Antibody variants against an XdhC family protein

The starting design was an antibody Fv whose heavy and light variable domains both lay against a mostly β-strand surface of an XdhC family protein from Paenibacillus.

Target, possibly a single domain: MEELIHALDDCRSEHRACVVATIVDVDGSAYRREGARCLIHTDGEVTGILSGGCIEEDLREHAQEVLRTLEPRKLLYDFRIGEDEVWGIGLGCNGAITVWLEPFDPVRAPDAADRICLLYTS

Starting design: VH: EVQLVESGGGLVQPGGSLRLSCAASGFTLNDYMSTWVRQAPGKGLEWVSYIWDEFGSTYYADSVKGRFTISRDNSKNTLYLQMNSLRAEDTAVYYCARESLRRSPHGLDVWGQGTLVTVSS VL: DIQMTQSPSSLSASVGDRVTITCQASQDIDIFLNWYQQKPGKAPKLLIYDATKLQTGVPSRFSGSGSGTDFTFTISSLQPEDIATYYCQQDSYAPYTFGQGTKVEIK

Predicted structure:
């Protein structure tokens, strides 16, 4: 929580974009629950943890598209189906999570970025 | 009882302005994504704008960008749509609706009854 | 923006008939597709979310299937109260977009 807030403030003050990833739905068991967040930076570095490593590479790919378009995206990661070996091994997960990706860009969308910062620093 | 009630619709000349209100009861607007959806007479549904609460993110359809502004007053539990530089093609019934992004069900699960905006030259 | 194409644009069927409406997305939207019913003069009502999940209080004759780009909505046995226009809507990518609607009438 505090790590994410500090990273977001750094992005704002340094005029750097990032993507905020939030778990918005959990069906079954998962590493983190609804409301958990991470930041995906433009260089691909991630602040915070959603899955212990399994989905963060895929999130980075989708985050690049979100930064390019400034359009949010909703993703489903279902550890029970099709993705079982990569996503479920070592995590003890047998559920699914829905992740919301939202751009944070203090240069191209300064009003939205300022509003996001006010929500977390107030 | 969960409810959304729109108001502020009416007849306005092209180039004019109108402000729509959507009062929520039975739940806190700030816990949901709030949206405006419109429907021109005899036409389908068009998504106009949303505000997502935790980040204050707003989005606008290309057809209204720069002319419409969505906002929310959490102390009054009310969503607004400020519509400027109105055109005839903005004539529609305007609905407010909510989506629960945090839990099922997803989708726009509560809608208001709509308010008619007529832009007539 | 993602284009949502519904078929047919209208249909007429008898009470008891099976009715099928399709919705195609211009790109992969996973399961993030919703179905709404709109009766004349009323606001839309959510029937199905996440392609297949029935909203609370919705009769079991309504169902949905599909993933990716191709989705199907079915009324297993059409009832008189099902006269309405039905819309699909994706919520995978902003902006959310609706299909153009399918008007269902009774013969």
């Amino acid at each position: 929580m505090e790590e994410l807030i500090h990273a977001l403030d750094d992005c704002r003050s340094e005029h750097r974009a990032c993507v905020v990833a939030t778990i918005v739905d959990v069906d079954g068991s998962a590493y983190r629950r609804e409301g958990a967040r991470c930041l995906i930076h433009t260089d691909g570095e991630v602040t915070g943890i959603l899955s212990g490593g399994c989905i963060e590479e895929d999130l980075r790919e989708h985050a690049q598209e979100v930064l390019r378009t400034l359009e949010p995206r909703k993703l489903l990661y279902d550890f029970r189906i099709g993705e079982d070996e990569v996503w479920g091994i070592g995590l003890g997960c047998n559920g699914a999570i829905t992740v919301w990706l939202e751009p944070f860009d203090p240069v191209r969308a300064p009003d939205a970025a300022d509003r996001i910062c006010l929500l977390y620093t107030s | 009882e969960v409810q959304l009630v729109e108001s502020g619709g009416g007849l306005v000349q092209p180039g004019g302005s109108l402000r729509l209100s959507c009062a929520a009861s039975g739940f806190t607007l700030n816990d949901y994504m709030s949206t405006w959806v419109r429907q021109a007479p005899g036409k389908g549904l068009e998504w106009v704008s949303y505000i997502w609460d935790e980040f204050g993110s707003t989005y606008y359809a290309d057809s209204v960008k720069g002319r419409f502004t969505i906002s929310r007053d959490n102390s009054k539990n009310t969503l607004y749509l400020q519509m400027n530089s109105l055109r005839a093609e903005d004539t529609a019934v305007y609905y407010c609706a909510r989506e629960s992004l945090r839990r099922s069900p997803h989708g726009l699960d509560v809608w208001g009854q709509g308010t008619l905006v007529t832009v007539s030259s | 923006d993602i284009q949502m194409t519904q078929s047919p644009s209208s249909l007429s069927a008898s009470v008891g008939d099976r009715v099928t409406i399709t919705c195609q997305a211009s790109q992969d939207i996973d399961i993030f597709l919703n179905w709404y019913q709109q009766k004349p003069g009323k606001a839309p009502k959510l029937l199905i979310y996440d392609a297949t999940k029935l909203q609370t209080g919705v009769p079991s004759r309504f169902s949905g299937s599909g993933s990716g780009t191709d989705f199907t909505f079915t009324i297993s046995s059409l009832q008189p109260e099902d006269i309405a226009t039905y819309y699909c809507q994706q919520d995978s990518y902003a902006p959310y977009t609706f299909g153009q609607g399918t008007k269902v009438e009774i013969k």

All structures and outcomes here were computed, and none was confirmed by experiment. Binder residues carry the prefix H: or L: and are numbered sequentially along each chain; target residues have no prefix.

In CDR-H2, H:Trp52 rested on Trp100 and Glu102, H:Ser57 hydrogen-bonded to Glu102, and the H:Gly56 backbone bonded to the helix residue Arg115. The light chain followed the stretch from Pro72 to Leu76, where Lys74 made a backbone bond with L:Ser92 and salt bridges with L:Asp91 and H:Glu99. Each variant was built on, and compared with, the best design so far, the incumbent.

L:Phe32Val, in CDR-L1, underperformed in silico. The phenyl ring had covered Lys74, Leu75, Leu76 and Thr98, and with valine no reliable pose emerged. The shorter side chain probably could not span this patch.

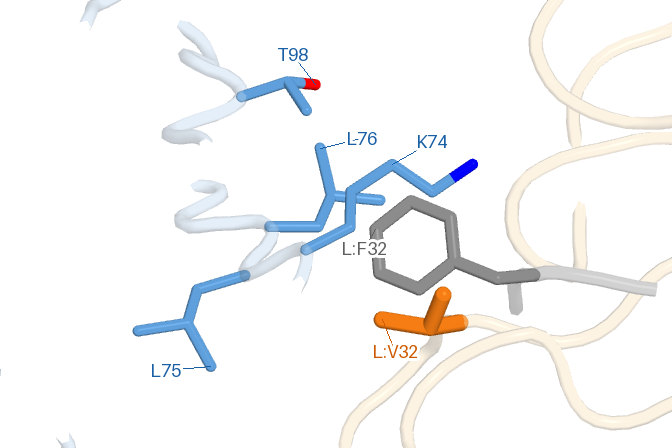
L:Phe32Val beside Lys74, Leu75, Leu76 and Thr98, with the old side chain gray, the new one orange and target residues blue. Throughout, dashed lines are the polar contacts of just the one model drawn; the text follows the consensus of the predictions, so the two can differ.

H:Asp53Tyr, in CDR-H2, was predicted to be harmless. Aspartate had no consistent partner, and tyrosine only grazed Val24. New contacts elsewhere, including H:Tyr50 on Trp100, brought no net gain, and the starting design stayed.

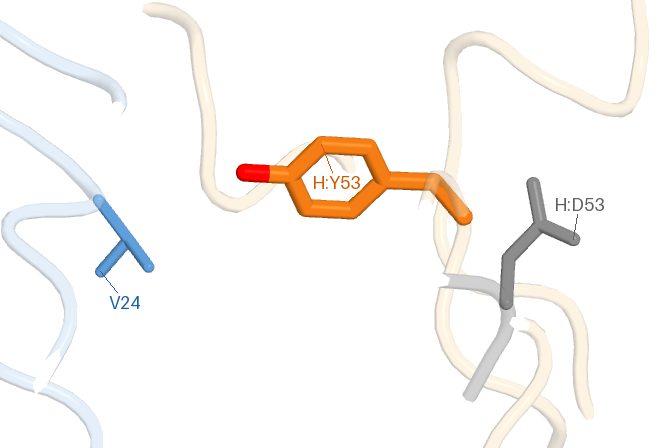
H:Asp53Tyr shown with Val24.

H:Glu99Tyr in CDR-H3 with L:Tyr93Pro in CDR-L3 left predicted binding about the same. Position 99 lost its salt bridge to Lys74, and proline gave up the tyrosine's hydrogen bond and packing with Arg73. Neither interaction seemed essential here, though the loss of an unfavorable approach between H:Arg102 and Arg37 may have compensated. The pair was not kept.

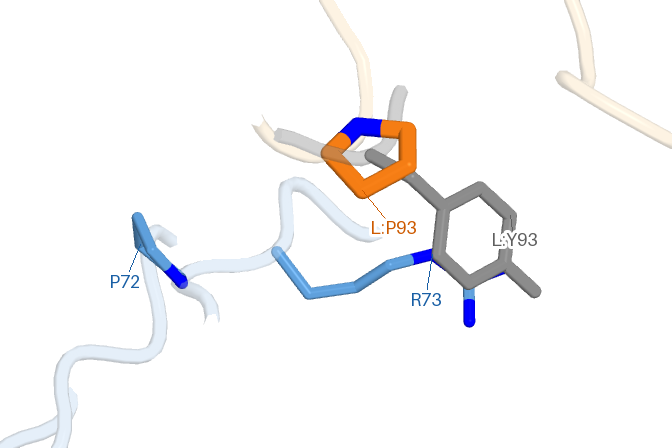
L:Tyr93Pro shown with Pro72 and Arg73.

With H:Arg102Lys in CDR-H3 and L:Ala94Thr in CDR-L3, predicted affinity was higher. Lysine lay lightly against Val24, Asp25 and Glu34, no longer near the positive Arg37. Threonine kept alanine's contact with Pro72 and added hydrogen bonds to its backbone, while L:Ser92 gained one to Arg73. Less repulsion or better bonding could explain the gain, and the pair became the incumbent.

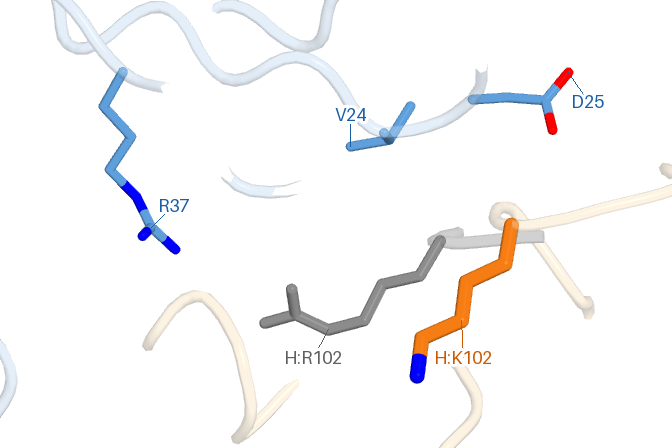
H:Arg102Lys shown with Val24, Asp25 and Arg37.

H:Thr58Ile in CDR-H2 and H:Arg103His in CDR-H3 together outperformed the incumbent in silico. Isoleucine settled against Arg115, which threonine had only brushed, plausibly using the nonpolar part of the arginine side chain. Position 103 traded a faint contact with Asp25 for one with Val24, and H:Tyr59 gained a hydrogen bond to Glu102. Both mutations were carried forward.

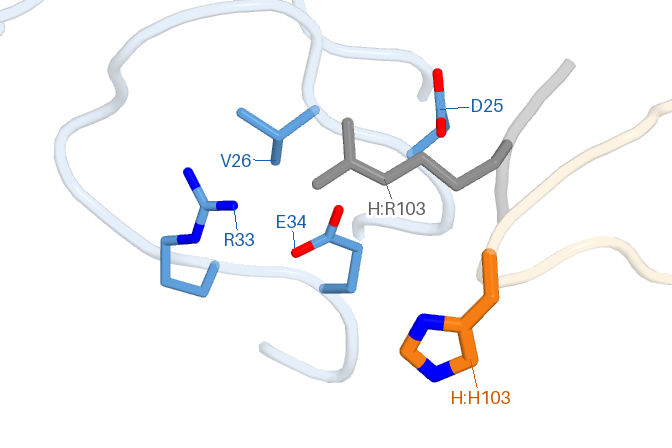
H:Arg103His shown with Asp25, Val26, Arg33 and Glu34.

The reversal H:His103Arg was predicted to be harmful. Either residue only skimmed Val24, but the bond from H:Tyr59 to Glu102 disappeared. Histidine therefore contributed in its own right, perhaps indirectly, and was retained.

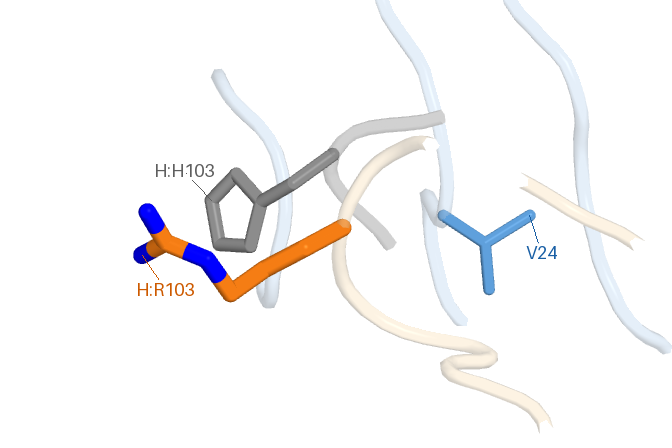
H:His103Arg shown with Val24.

Predicted binding was stronger with H:Asp53Glu and H:Phe55Leu, both in CDR-H2. Position 53 stayed marginal, near Leu119. Phenylalanine had lain against Thr22 and Arg37, whereas leucine met Thr22 and Trp100, and H:Trp52 now reached Val24. A snugger nonpolar fit may have outweighed the loss of H:Tyr59's contacts with Pro72 and Glu102. Both mutations were adopted, their separate effects unknown.

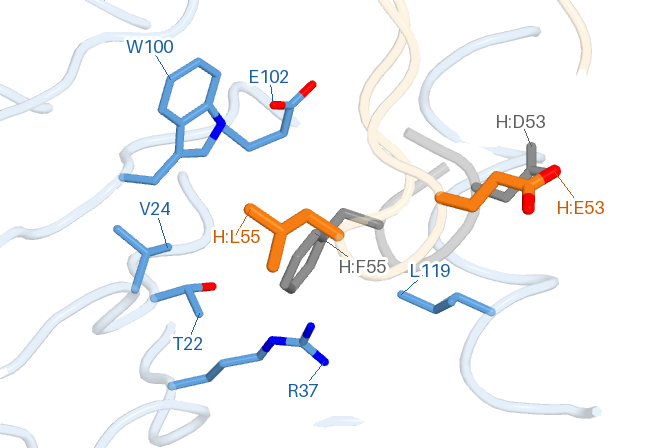
H:Phe55Leu and H:Asp53Glu shown with Thr22, Val24, Arg37, Trp100, Glu102 and Leu119.

H:Ser57Tyr with L:Ser92Val made predicted binding far weaker. The heavy-chain serine had hydrogen-bonded to Glu102, and the light-chain serine to Arg73 and the Lys74 backbone. The variant had no dependable pose. Crowding from tyrosine or the missing hydroxyl in valine could have been responsible.

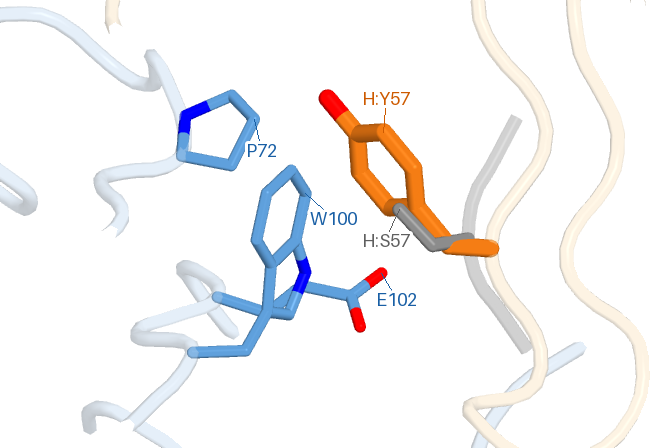
H:Ser57Tyr shown with Pro72, Trp100 and Glu102.

H:Ser57Lys, paired with L:Asp30Thr in CDR-L1, underperformed by a wide margin in silico. Again the binder could not be placed with confidence. Since the aspartate had only brushed Leu76, suspicion fell on position 57, where lysine may have been too long despite a charge complementary to Glu102.

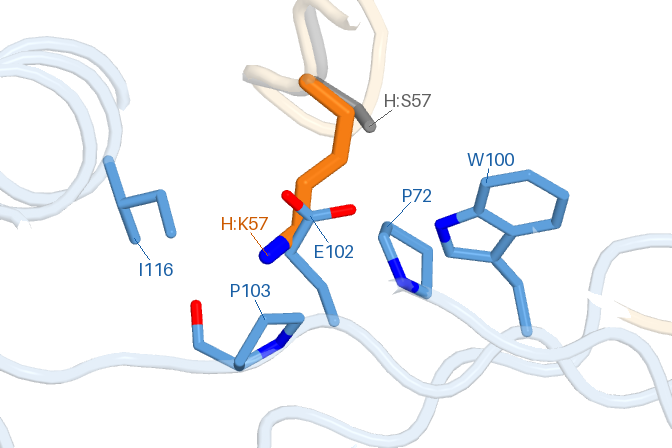
H:Ser57Lys, laid onto the earlier design's pose, shown with Pro72, Trp100, Glu102, Pro103 and Ile116.

H:Asn30Ser in CDR-H1 and H:Leu101Ile in CDR-H3 were predicted to be helpful together. Position 30 had no stable contact either way. Leucine had merely grazed Val24 and Asp25, but isoleucine nestled against Val24 and Trp100, making nonpolar packing the likelier explanation. H:Tyr59 returned to Pro72, H:His103 lost a backbone bond to Asp25, and the variant became the incumbent.

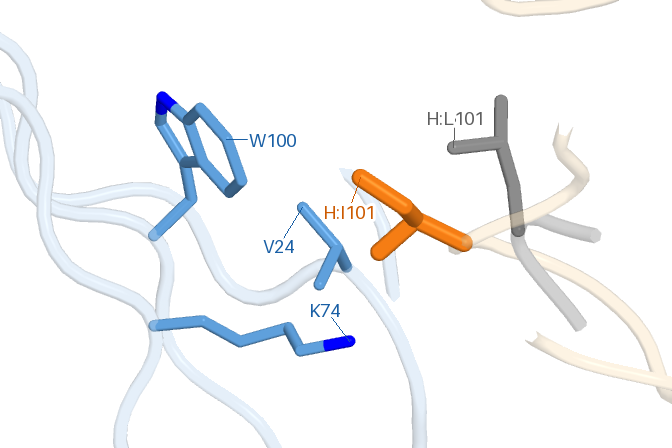
H:Leu101Ile shown with Val24, Lys74 and Trp100.

H:Ile58Gln lowered predicted affinity. Glutamine still lay against Arg115, but the backbone bond from H:Gly56 to that residue was lost. Branched, nonpolar isoleucine may have held the loop in a better position, and it stayed.

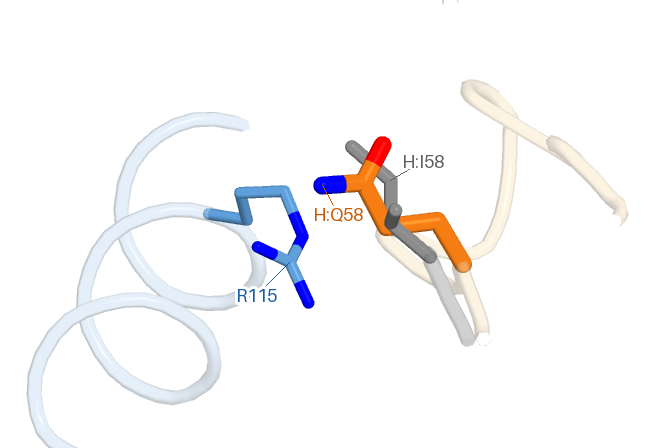
H:Ile58Gln shown with Arg115.

L:Tyr96Glu, in CDR-L3, outperformed the incumbent in silico and was kept. Tyrosine had only just reached Trp100, and glutamate found no lasting partner. H:Tyr59 gained packing against Glu102, while L:Thr94 lost one of its bonds to Pro72. These contacts did not clearly explain the gain.

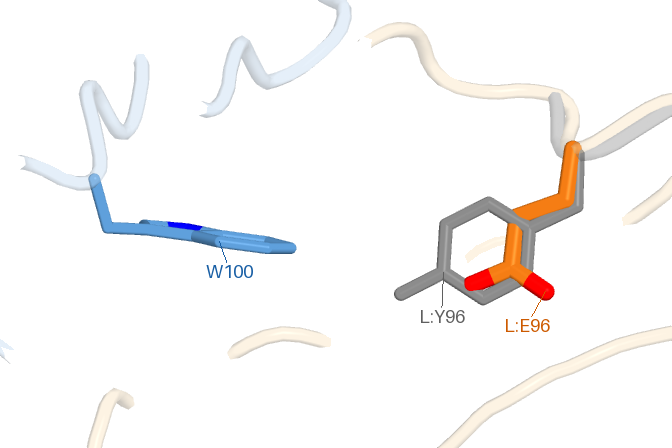
L:Tyr96Glu shown with Trp100.

H:Gly56Ala with L:Asp30Asn was predicted to be harmless. Alanine exchanged the backbone bond to Arg115 for packing against Arg115, Ile116 and Leu119, and asparagine sat more firmly on Leu76 than aspartate had. L:Phe32 lost touch with Thr98. Gains and losses apparently balanced, and the incumbent stood.

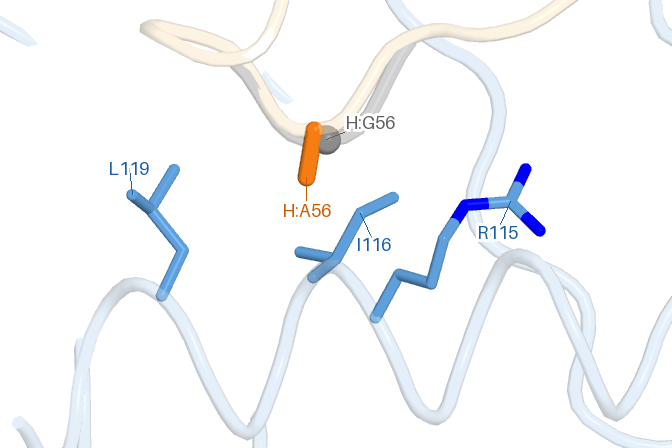
H:Gly56Ala shown with Arg115, Ile116 and Leu119.

Predicted affinity was much lower with L:Tyr93Glu and L:Pro95Tyr. Glutamate gave up the contacts with Arg73 and brought a negative charge near Glu71, which position 95 grazed before and after. L:Ser92 and L:Thr94 lost bonds to the target backbone. Because proline had been tolerated at 93 in an earlier pair, charge repulsion or a loop reshaped without L:Pro95 seemed likelier causes than the missing tyrosine.

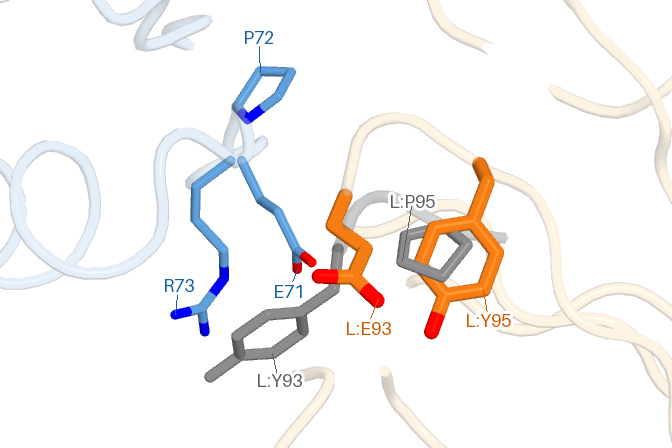
L:Tyr93Glu and L:Pro95Tyr shown with Glu71, Pro72 and Arg73.

H:Gly56Glu with H:Ser57Leu was predicted to be harmful. Glutamate leaned on Arg115 and Leu119, and leucine on Pro72, Trp100 and Glu102, but both positions lost their hydrogen bonds, and H:Tyr59 lost its hold on Glu102. Added bulk apparently could not replace polar partners for that carboxylate.

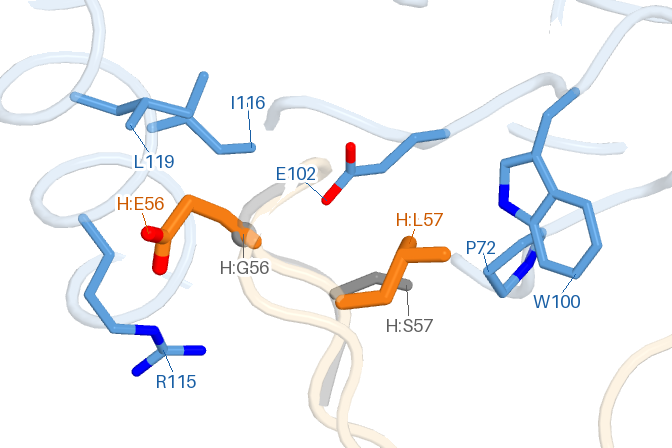
H:Gly56Glu and H:Ser57Leu shown with Pro72, Trp100, Glu102, Arg115, Ile116 and Leu119.

H:Ile101Val with L:Asp28Glu, in CDR-L1, left predicted affinity essentially unchanged. Valine kept Val24 but no longer reached Trp100, suggesting that this contact was dispensable. Position 28 still bonded to Arg73 through its backbone, which either side chain would allow. The incumbent was retained.

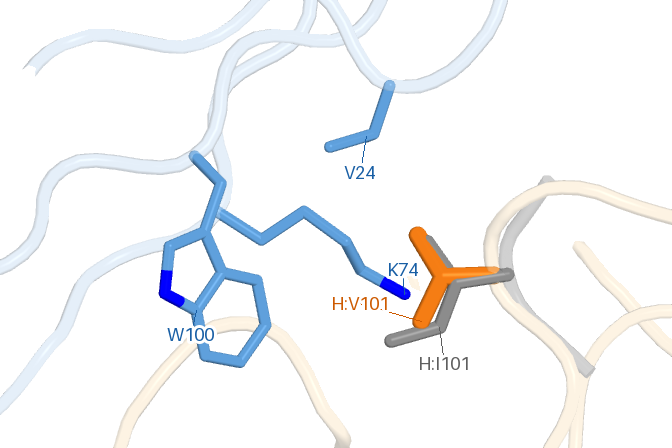
H:Ile101Val shown with Val24, Lys74 and Trp100.

The best design overall was thus the variant that introduced L:Tyr96Glu. It also carried H:Asn30Ser, H:Asp53Glu, H:Phe55Leu, H:Thr58Ile, H:Leu101Ile, H:Arg102Lys, H:Arg103His and L:Ala94Thr. Its interface was modelled confidently, and its predicted binding was far stronger than at the start.

Final design: VH: EVQLVESGGGLVQPGGSLRLSCAASGFTLSDYMSTWVRQAPGKGLEWVSYIWEELGSIYYADSVKGRFTISRDNSKNTLYLQMNSLRAEDTAVYYCARESIKHSPHGLDVWGQGTLVTVSS VL: DIQMTQSPSSLSASVGDRVTITCQASQDIDIFLNWYQQKPGKAPKLLIYDATKLQTGVPSRFSGSGSGTDFTFTISSLQPEDIATYYCQQDSYTPETFGQGTKVEIK

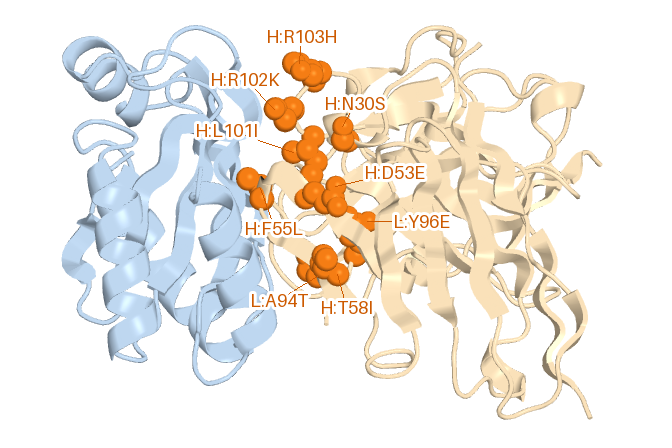
The final complex, with the target pale blue, the binder pale orange and side chains that differ from the start as orange spheres.

The predictions favored nonpolar cover over Thr22, Val24 and Trp100, supplied by H:Tyr50, H:Trp52, H:Leu55 and isoleucine or valine at H:101. They favored hydroxyl partners for Glu102, from H:Ser57 and H:Tyr59, and isoleucine at H:58 against Arg115. Every variant with a larger residue at H:57 fared worse, although each carried a second mutation. Along Pro72 to Leu76, the preferred arrangement combined the large ring of L:Phe32, the L:Asp91 salt bridge, and backbone bonds from the small polar L:Ser92 and L:Thr94. Histidine over arginine at H:103 and glutamate over tyrosine at L:96 were also favored, without a clear direct contact to explain either.

The predictions argued against shrinking L:Phe32 to valine, crowding H:57 or disturbing the CDR-L3 backbone bonds. More tentatively, they disfavored positive charge beside Arg37 and further negative charge near Glu71, which already faced H:Asp62 and L:Asp1.